User: The target is the HutD protein from Betaproteobacteria: MVGRSETLDLQSLPAVAWRNGAGVTRELAVHPREAAADFDWRLSVAEVERDAPFSAFPGIDRCIVLLRGAGMRLHSADGRLDERLDQAHRPFHFSGDDALSATLVDGPCRDFNVMIRRNRWRADVRALQGAVRTEPATAGLLLASLGRWSDGARGLGPLQAWLWRDGMPALDLECTGDAPCALLVQLEPAA
The starting minibinder is: METEEERRRREILAGYQVLSAILFGLTMEAQAIGSPEALRAAQEFQDIQAAVDRAMDLLGPPPNN

Computed backbone of the complex, before any changes:
């Protein structure tokens, strides 16, 4: 059954500085509403301004997607993780259990973050680049990164999102613009 | 007007930012050396960073990304 959506404008959300001062995060959504460290899932956009550590989030599985900028290298002190995230709109999944270091490739960058409580929820994260019909989901978010997107009834411009907390319907999406891209996150309780 | 508690929290945060920057630099330099012992040292520096962050979690400032 179709639930009600919320429209979010990233640029209208408060920018919250990280404790280390190396960037800011704008929270798009958290579940349950207003949850703190005990969230089940959290969707956000970060501006990474300089090289700095990323916090650990024990028990959380993460996905990060570069939206703007040259990207970063994400690496662990022991060398077990060492990934260069320099391709826009390409999801990268990793565990939040250990702190990582981020070193910027060339100047500040912006990334989209999906954080999921392991074994309580599951997320599917896709980049959409053309007209598509999506499947329904328990919850989800569509974030327009590039171009304009439409479900046939309403439009979604860059850095705007639709959020469904209680029933995301199937969507028939269309887009316009040069190289359009939207990020689709679909969330389900874990079995 | 800033309360005494707000002032103390601000000073703790400022101290944390200096300490975290130093620990990050030590971690990066040790990783650049890259020997097994240096990588062990980098891990120890990162463990100290994690302990400092656990202390900061008790005070409520937002975590890093």
């Amino acid at each position: 059954m179709v639930g009600r959506s919320e429209t979010l404008d990233l640029q209208s959300l408060p920018a919250v500085a990280w404790r280390n001062g190396a960037g800011v995060t704008r929270e798009l959504a958290v579940h349950p509403r207003e949850a703190a460290a005990d969230f089940d899932w959290r969707l956000s956009v970060a501006e990474v301004e300089r090289d700095a550590p990323f916090s650990a989030f024990p028990g959380i599985d993460r996905c990060i997607v570069l939206l703007r900028g040259a990207g970063m290298r994400l690496h662990s002190a022991d060398g077990r993780l060492d990934e260069r995230l320099d391709q826009a709109h390409r999801p990268f999944h990793f565990s939040g259990d250990d702190a990582l270091s981020a070193t910027l490739v060339d100047g500040p960058c912006r990334d989209f973050n999906v954080m999921i409580r392991r074994n309580r929820w599951r997320a599917d994260v896709r980049a959409l680049q053309g007209a598509v019909r999506t499947e329904p989901a328990t919850a989800g978010l569509l974030l327009a990164s590039l171009g304009r997107w439409s479900d046939g009834a309403r439009g979604l411009g860059p850095l705007q999102a639709w959020l469904w907390r209680d029933g995301m319907p199937a969507l028939d999406l269309e887009c316009t613009g040069d190289a359009p891209c939207a990020l689709l996150v679909q969330l389900e309780p874990a079995a | 007007m800033e309360t005494e508690e707000e002032r103390r929290r601000r000073e703790i945060l400022a101290g944390y930012q200096v300490l975290s920057a130093i620990l990050f630099g030590l971690t990066m330099e040790a990783q650049a050396i890259g020997s097994p012992e240096a990588l062990r040292a980098a891990q120890e520096f990162q463990d100290i960073q994690a302990a400092v962050d656990r202390a900061m979690d008790l005070l409520g400032p937002p975590p890093n990304n």

Advisor: Every structure and effect described here comes from computational prediction rather than measurement.

User: If the binder adopts p.Gln17Arg + p.Thr27Ile, is the pair worth keeping?

Advisor: Yes, predicted binding improves, and this becomes the incumbent. In the first helix, Arg17 keeps glutamine's hydrogen bond to the backbone of target Arg19 and adds one to that of Trp18. Ile27 rests against target Ala77, which threonine only grazes. Both changes plausibly help, but this round cannot separate them.

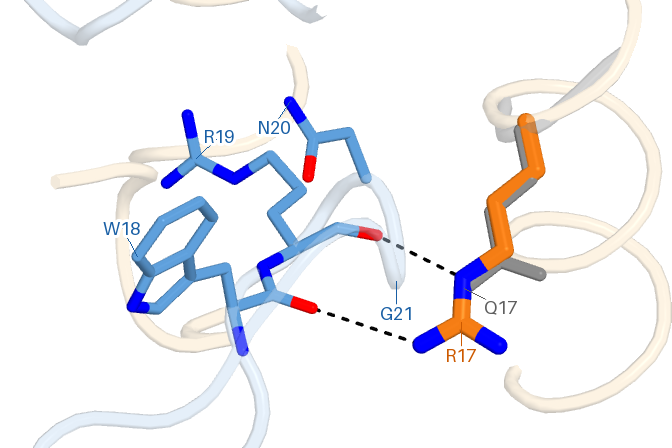
Binder p.Gln17Arg beside target Trp18, Arg19 and Asn20, with the old side chain gray, the new one orange and target residues blue. Dashes in these pictures mark polar contacts in a single prediction; the discussion ignores those that don't recur across predictions.

User: Is p.Pro62Tyr tolerated without loss of affinity?

Advisor: No, predicted affinity drops. In the binder's tail loop, Pro62 lies against target Val16 and forms a backbone-to-backbone hydrogen bond with Arg19. Tyrosine touches Arg19 but gives up both interactions, and the binder's Pro61 and Pro63 lose contacts too. Proline's rigid ring probably keeps the tail aligned.

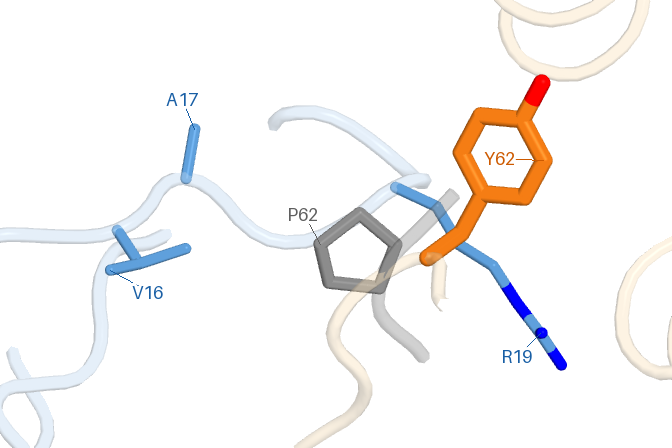
Binder p.Pro62Tyr near target Val16, Ala17 and Arg19.

User: Does p.Ala50Gln strengthen the binder's hold on the target?

Advisor: Yes, the modelled hold is stronger, so the incumbent gains Gln50. Alanine at this second-helix position makes no consistent contact, whereas glutamine reaches target Ala99. Its extra length appears to close a gap.

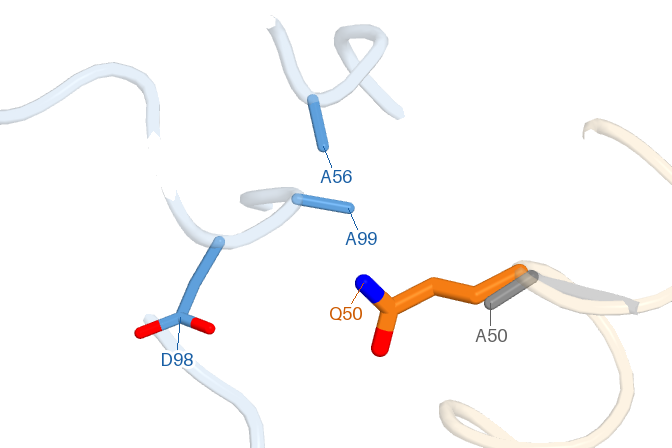
Binder p.Ala50Gln near target Ala56, Asp98 and Ala99.

User: Would p.Met56Ser tighten the grip?

Advisor: No, the predicted grip is much weaker. Met56, in the second helix, lies against target Arg19. Serine still touches that arginine and even hydrogen-bonds to it, but binder Asp53 loses its backbone bond there. A short polar group seems a poor substitute for methionine's long, nonpolar surface.

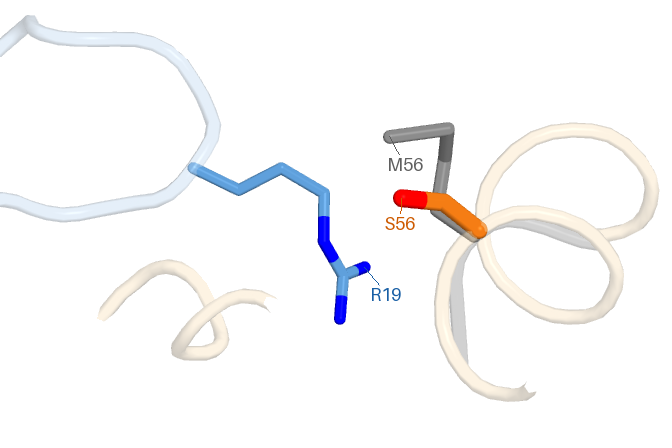
Binder p.Met56Ser beside target Arg19.

User: What does p.Phe24Leu + p.Gln43Gly do to the strength of the complex?

Advisor: It is predicted to weaken it greatly. The first helix's Phe24 spans target Asp51, Ala52, Pro53 and Ser101, while leucine reaches only Asp51 and Ala52. Binder Met28 also leaves target His75. Position 43 hardly meets the target either way, but glycine may destabilize the second helix, so either mutation could be responsible.

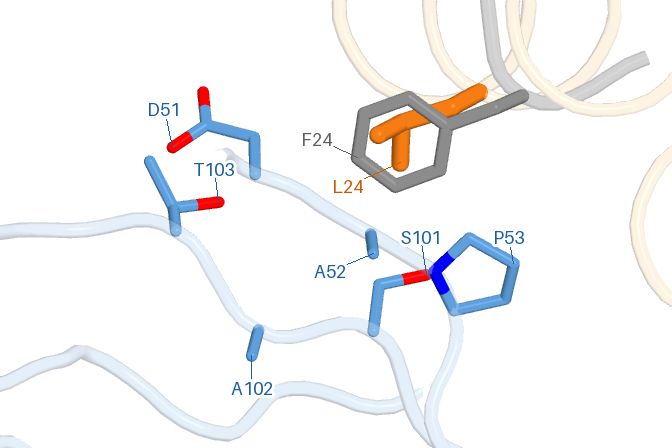
Binder p.Phe24Leu near target Asp51, Ala52, Pro53 and Ser101.

User: Is p.Met28Asn + p.Asn65Leu bad news for binding?

Advisor: Yes, predicted binding suffers badly, and the variant cannot be placed reliably on the target. In the incumbent, the first helix's Met28 contacts target His75 and Thr103, while Asn65 ends the tail against target Trp18 and Phe54, bonding to the Ser55 backbone. Making the former polar and the latter nonpolar could disturb either site.

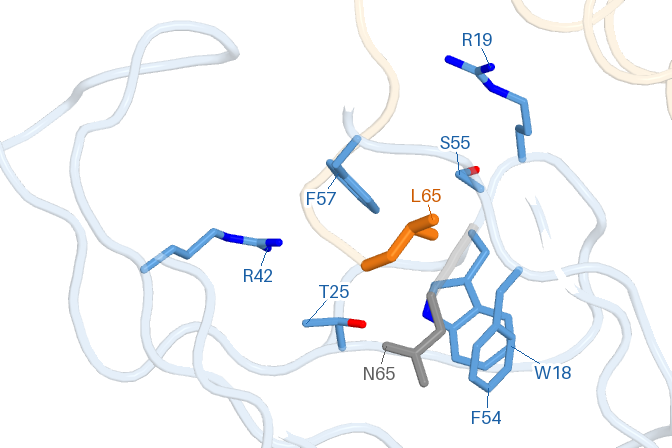
Binder p.Asn65Leu, with the variant overlaid on the earlier design's pose, near target Trp18, Phe54 and Ser55.

User: Would p.Ala42Ile be worth keeping?

Advisor: No, computed binding declines sharply. Isoleucine on the second helix presses against target Ala77, which alanine only brushes. However, binder Gln46 loses Ala77, Gln31 loses its bond to the target's Ser76 backbone, and Leu13 leaves target Arg19. The branched side chain probably crowds the site and shifts the helices.

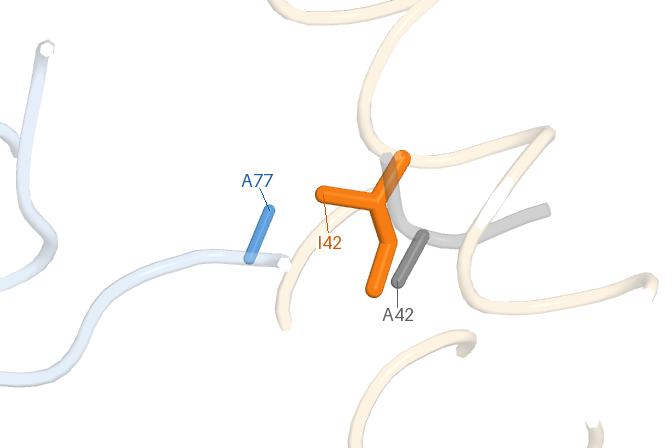
Binder p.Ala42Ile beside target Ala77.

User: Can the binder take p.Arg17Thr + p.Asn65Glu without losing affinity?

Advisor: No, expected affinity falls steeply. Thr17 lacks arginine's reach and loses the bonds to the backbone of target Trp18 and Arg19. Glu65 gains a salt bridge with target Arg42 but abandons Phe54 and the Ser55 backbone. The new charge pair does not rescue the variant, though each mutation's share of the loss is unknown.

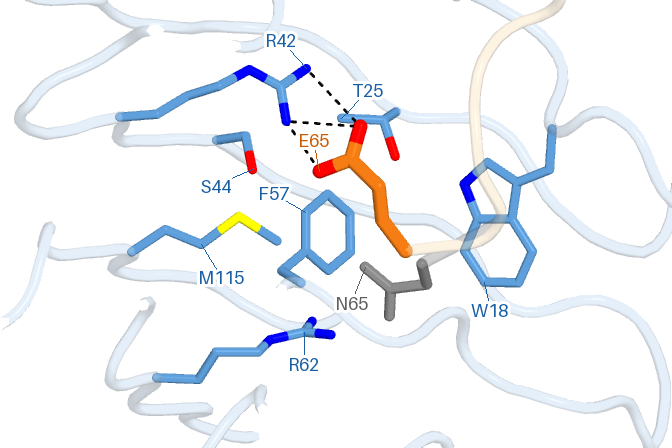
Binder p.Asn65Glu near target Trp18, Thr25, Arg42 and Arg62.

User: Does p.Asn64Trp help the binder hold on?

Advisor: No, predicted binding gets weaker. Asn64 tucks among target Trp18, Asn20, Phe54 and Ser55, hydrogen-bonding to Asn20's side chain and the backbone of Arg19 and Asn20. Tryptophan moves toward target Val16 and Arg42, and binder Pro62 loses its hold on Val16. The ring seems too bulky for asparagine's niche, rearranging the tail.

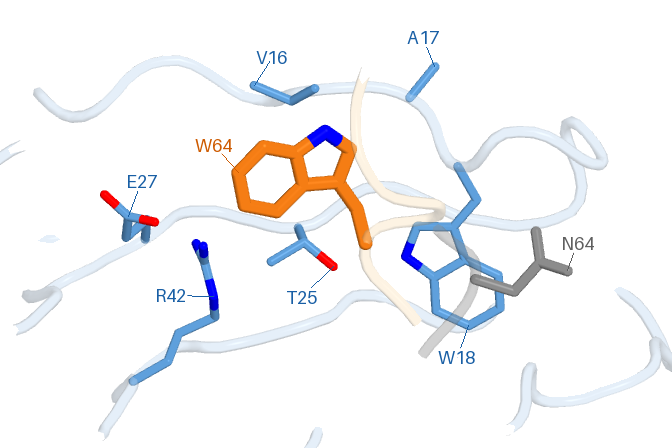
Binder p.Asn64Trp, with the old binder overlaid on the new pose, near target Val16, Trp18, Thr25 and Arg42.

User: Would p.Tyr16Phe + p.Pro63Gly strengthen the grip?

Advisor: No, the modelled grip weakens greatly, and no dependable bound arrangement emerges. In the incumbent, the first helix's Tyr16 lies against target Arg19 and Asn20, and the tail's Pro63 against target Phe57. Removing tyrosine's hydroxyl, loosening the tail with glycine, or both might explain the loss.

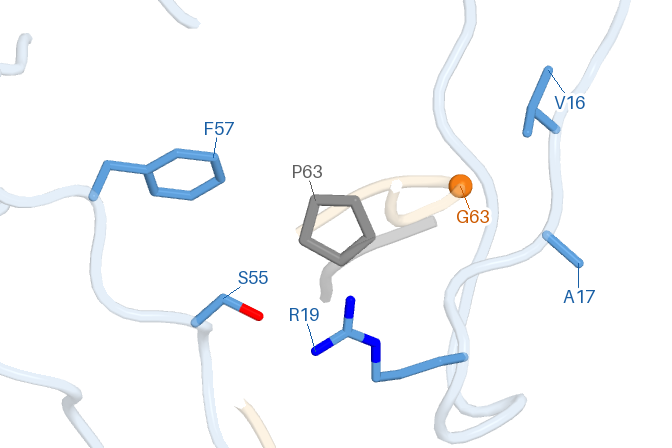
Binder p.Pro63Gly, with the variant overlaid on the earlier design's pose, near target Arg19, Ser55 and Phe57.

User: How does p.Pro61Phe affect the complex?

Advisor: It is predicted to strengthen it greatly, and Phe61 joins the incumbent. Either residue at this tail position bonds to target Arg19 through its backbone, and the only added contact is far away, between binder Ile27 and target Ala77. The contacts do not explain so large a gain.

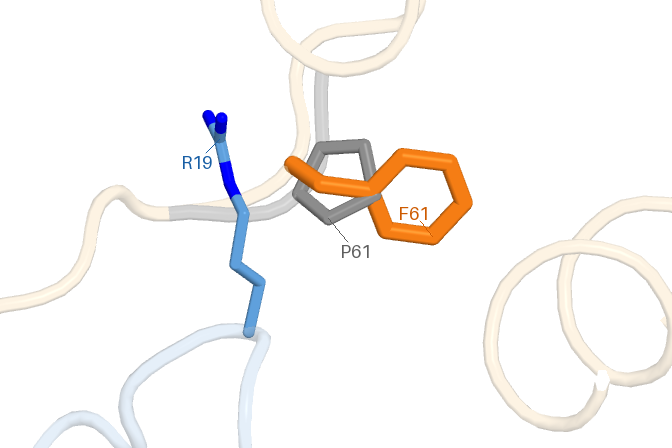
Binder p.Pro61Phe beside target Arg19.

User: Is p.Pro63Leu bad news?

Advisor: Yes, computed binding suffers. Leucine keeps proline's contact with target Phe57 and adds Ser55, so lost contacts are not the explanation. As may also happen with glycine here, the tail could be missing proline's stiffness.

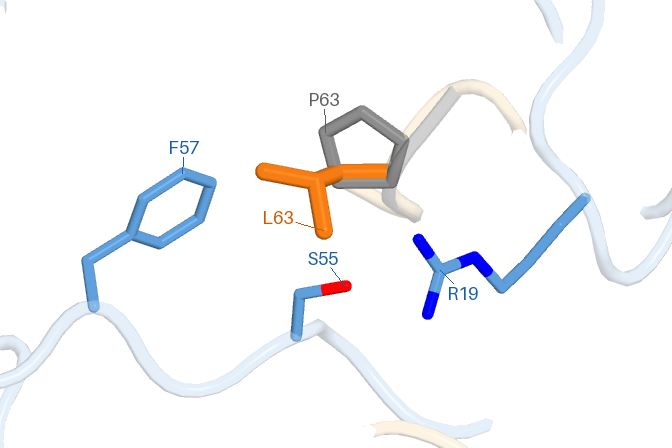
Binder p.Pro63Leu near target Arg19, Ser55 and Phe57.

User: Is p.Met56Glu worth adopting?

Advisor: No, predicted binding declines. Glutamate still lies against target Arg19 but forms no salt bridge, and binder Asp53 and Asp57 already pair with that charge. Together with the serine result, this suggests the position needs nonpolar coverage more than another polar partner.

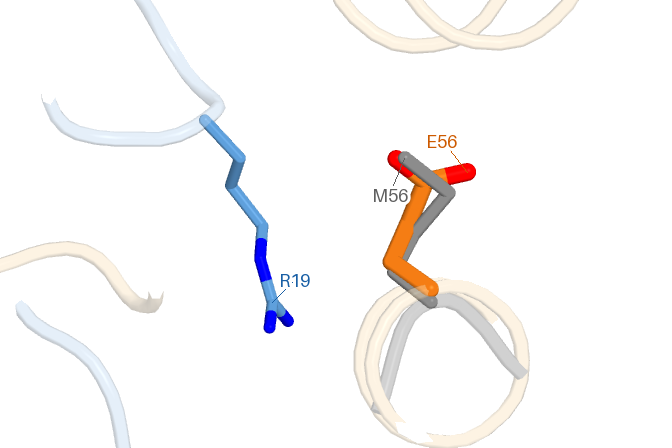
Binder p.Met56Glu beside target Arg19.

User: Is p.Gln46His tolerated?

Advisor: Yes, predicted affinity is about unchanged, and the incumbent keeps Gln46. Histidine preserves the second helix's contacts with target Ala77 and Ala99 and adds a hydrogen bond to Asp98. Meanwhile, binder Phe24 loses target Ser101, and Ile27 and Gln31 lose contact with target Ala77. Gains and losses may cancel.

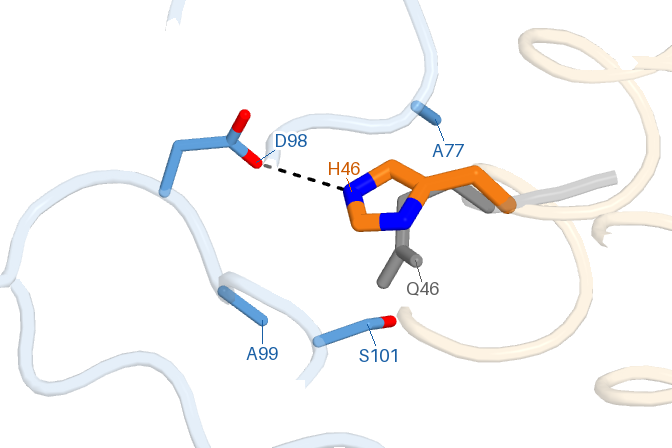
Binder p.Gln46His near target Ala77, Asp98, Ala99 and Ser101.

User: Does p.Asn64His strengthen the hold?

Advisor: No, predicted binding gets much weaker. Histidine stays in the niche, keeps a hydrogen bond to target Asn20 and adds bonds to the backbone of Pro53 and Ser55. But asparagine's bonds to the target's Arg19 and Asn20 backbone disappear, as does a bond from binder Pro62 to Arg19. As with tryptophan, a ring seems unable to reproduce the small amide's geometry.

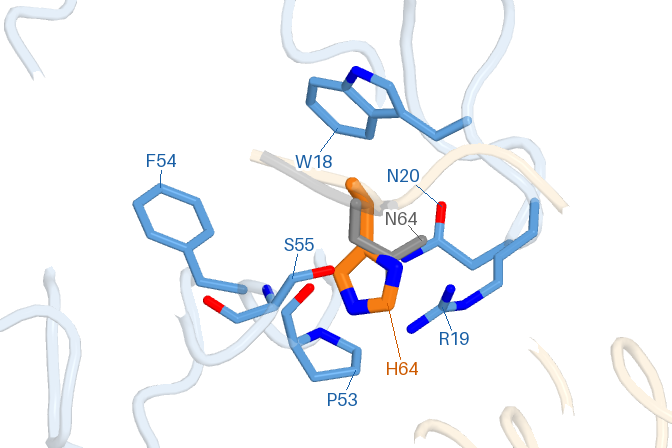
Binder p.Asn64His among target Trp18, Arg19, Asn20, Pro53, Phe54 and Ser55.

User: Which design is best overall, and what does this target want?

Advisor: The best carries p.Gln17Arg + p.Thr27Ile + p.Ala50Gln + p.Pro61Phe, with a confidently modelled interface and far better predicted binding than the start.

Its sequence is: METEEERRRREILAGYRVLSAILFGLIMEAQAIGSPEALRAAQEFQDIQQAVDRAMDLLGFPPNN

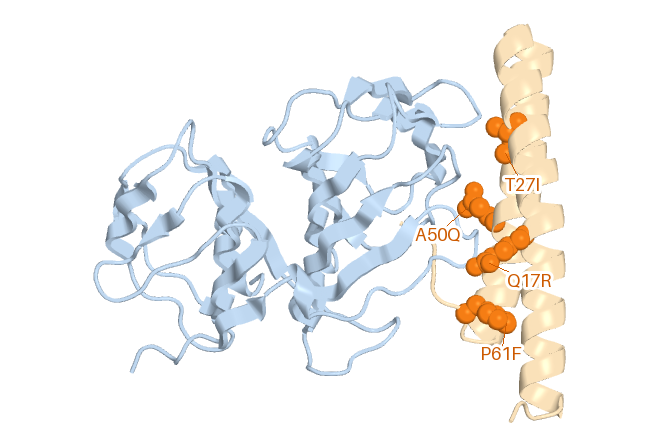
The whole final complex, with the target pale blue, the binder pale orange and side chains that differ from the start as orange spheres.

The predictions favor surrounding target Arg19: binder Leu13, Tyr16 and the long, nonpolar Met56 cover it, Asp53 and Asp57 match its charge, and Arg17 reaches its backbone. In the tail, they favor Phe61, rigid prolines at 62 and 63, and a small amide at 64 beside target Asn20.

Across the target's other patch, they favor binder Gln50 reaching Ala99, a small residue at 42 beside Ala77, and glutamine or histidine at 46. The binder's aromatic Phe24, nonpolar Ile27 and Met28, and polar Asn65 also contact the target, but their support, like that for Tyr16 and Arg17, comes only from paired mutations.

The predictions argue against polar replacements at binder position 56, bulk at 42, rings at 64, and new contacts that displace the backbone hydrogen bonds around target Arg19 and Asn20.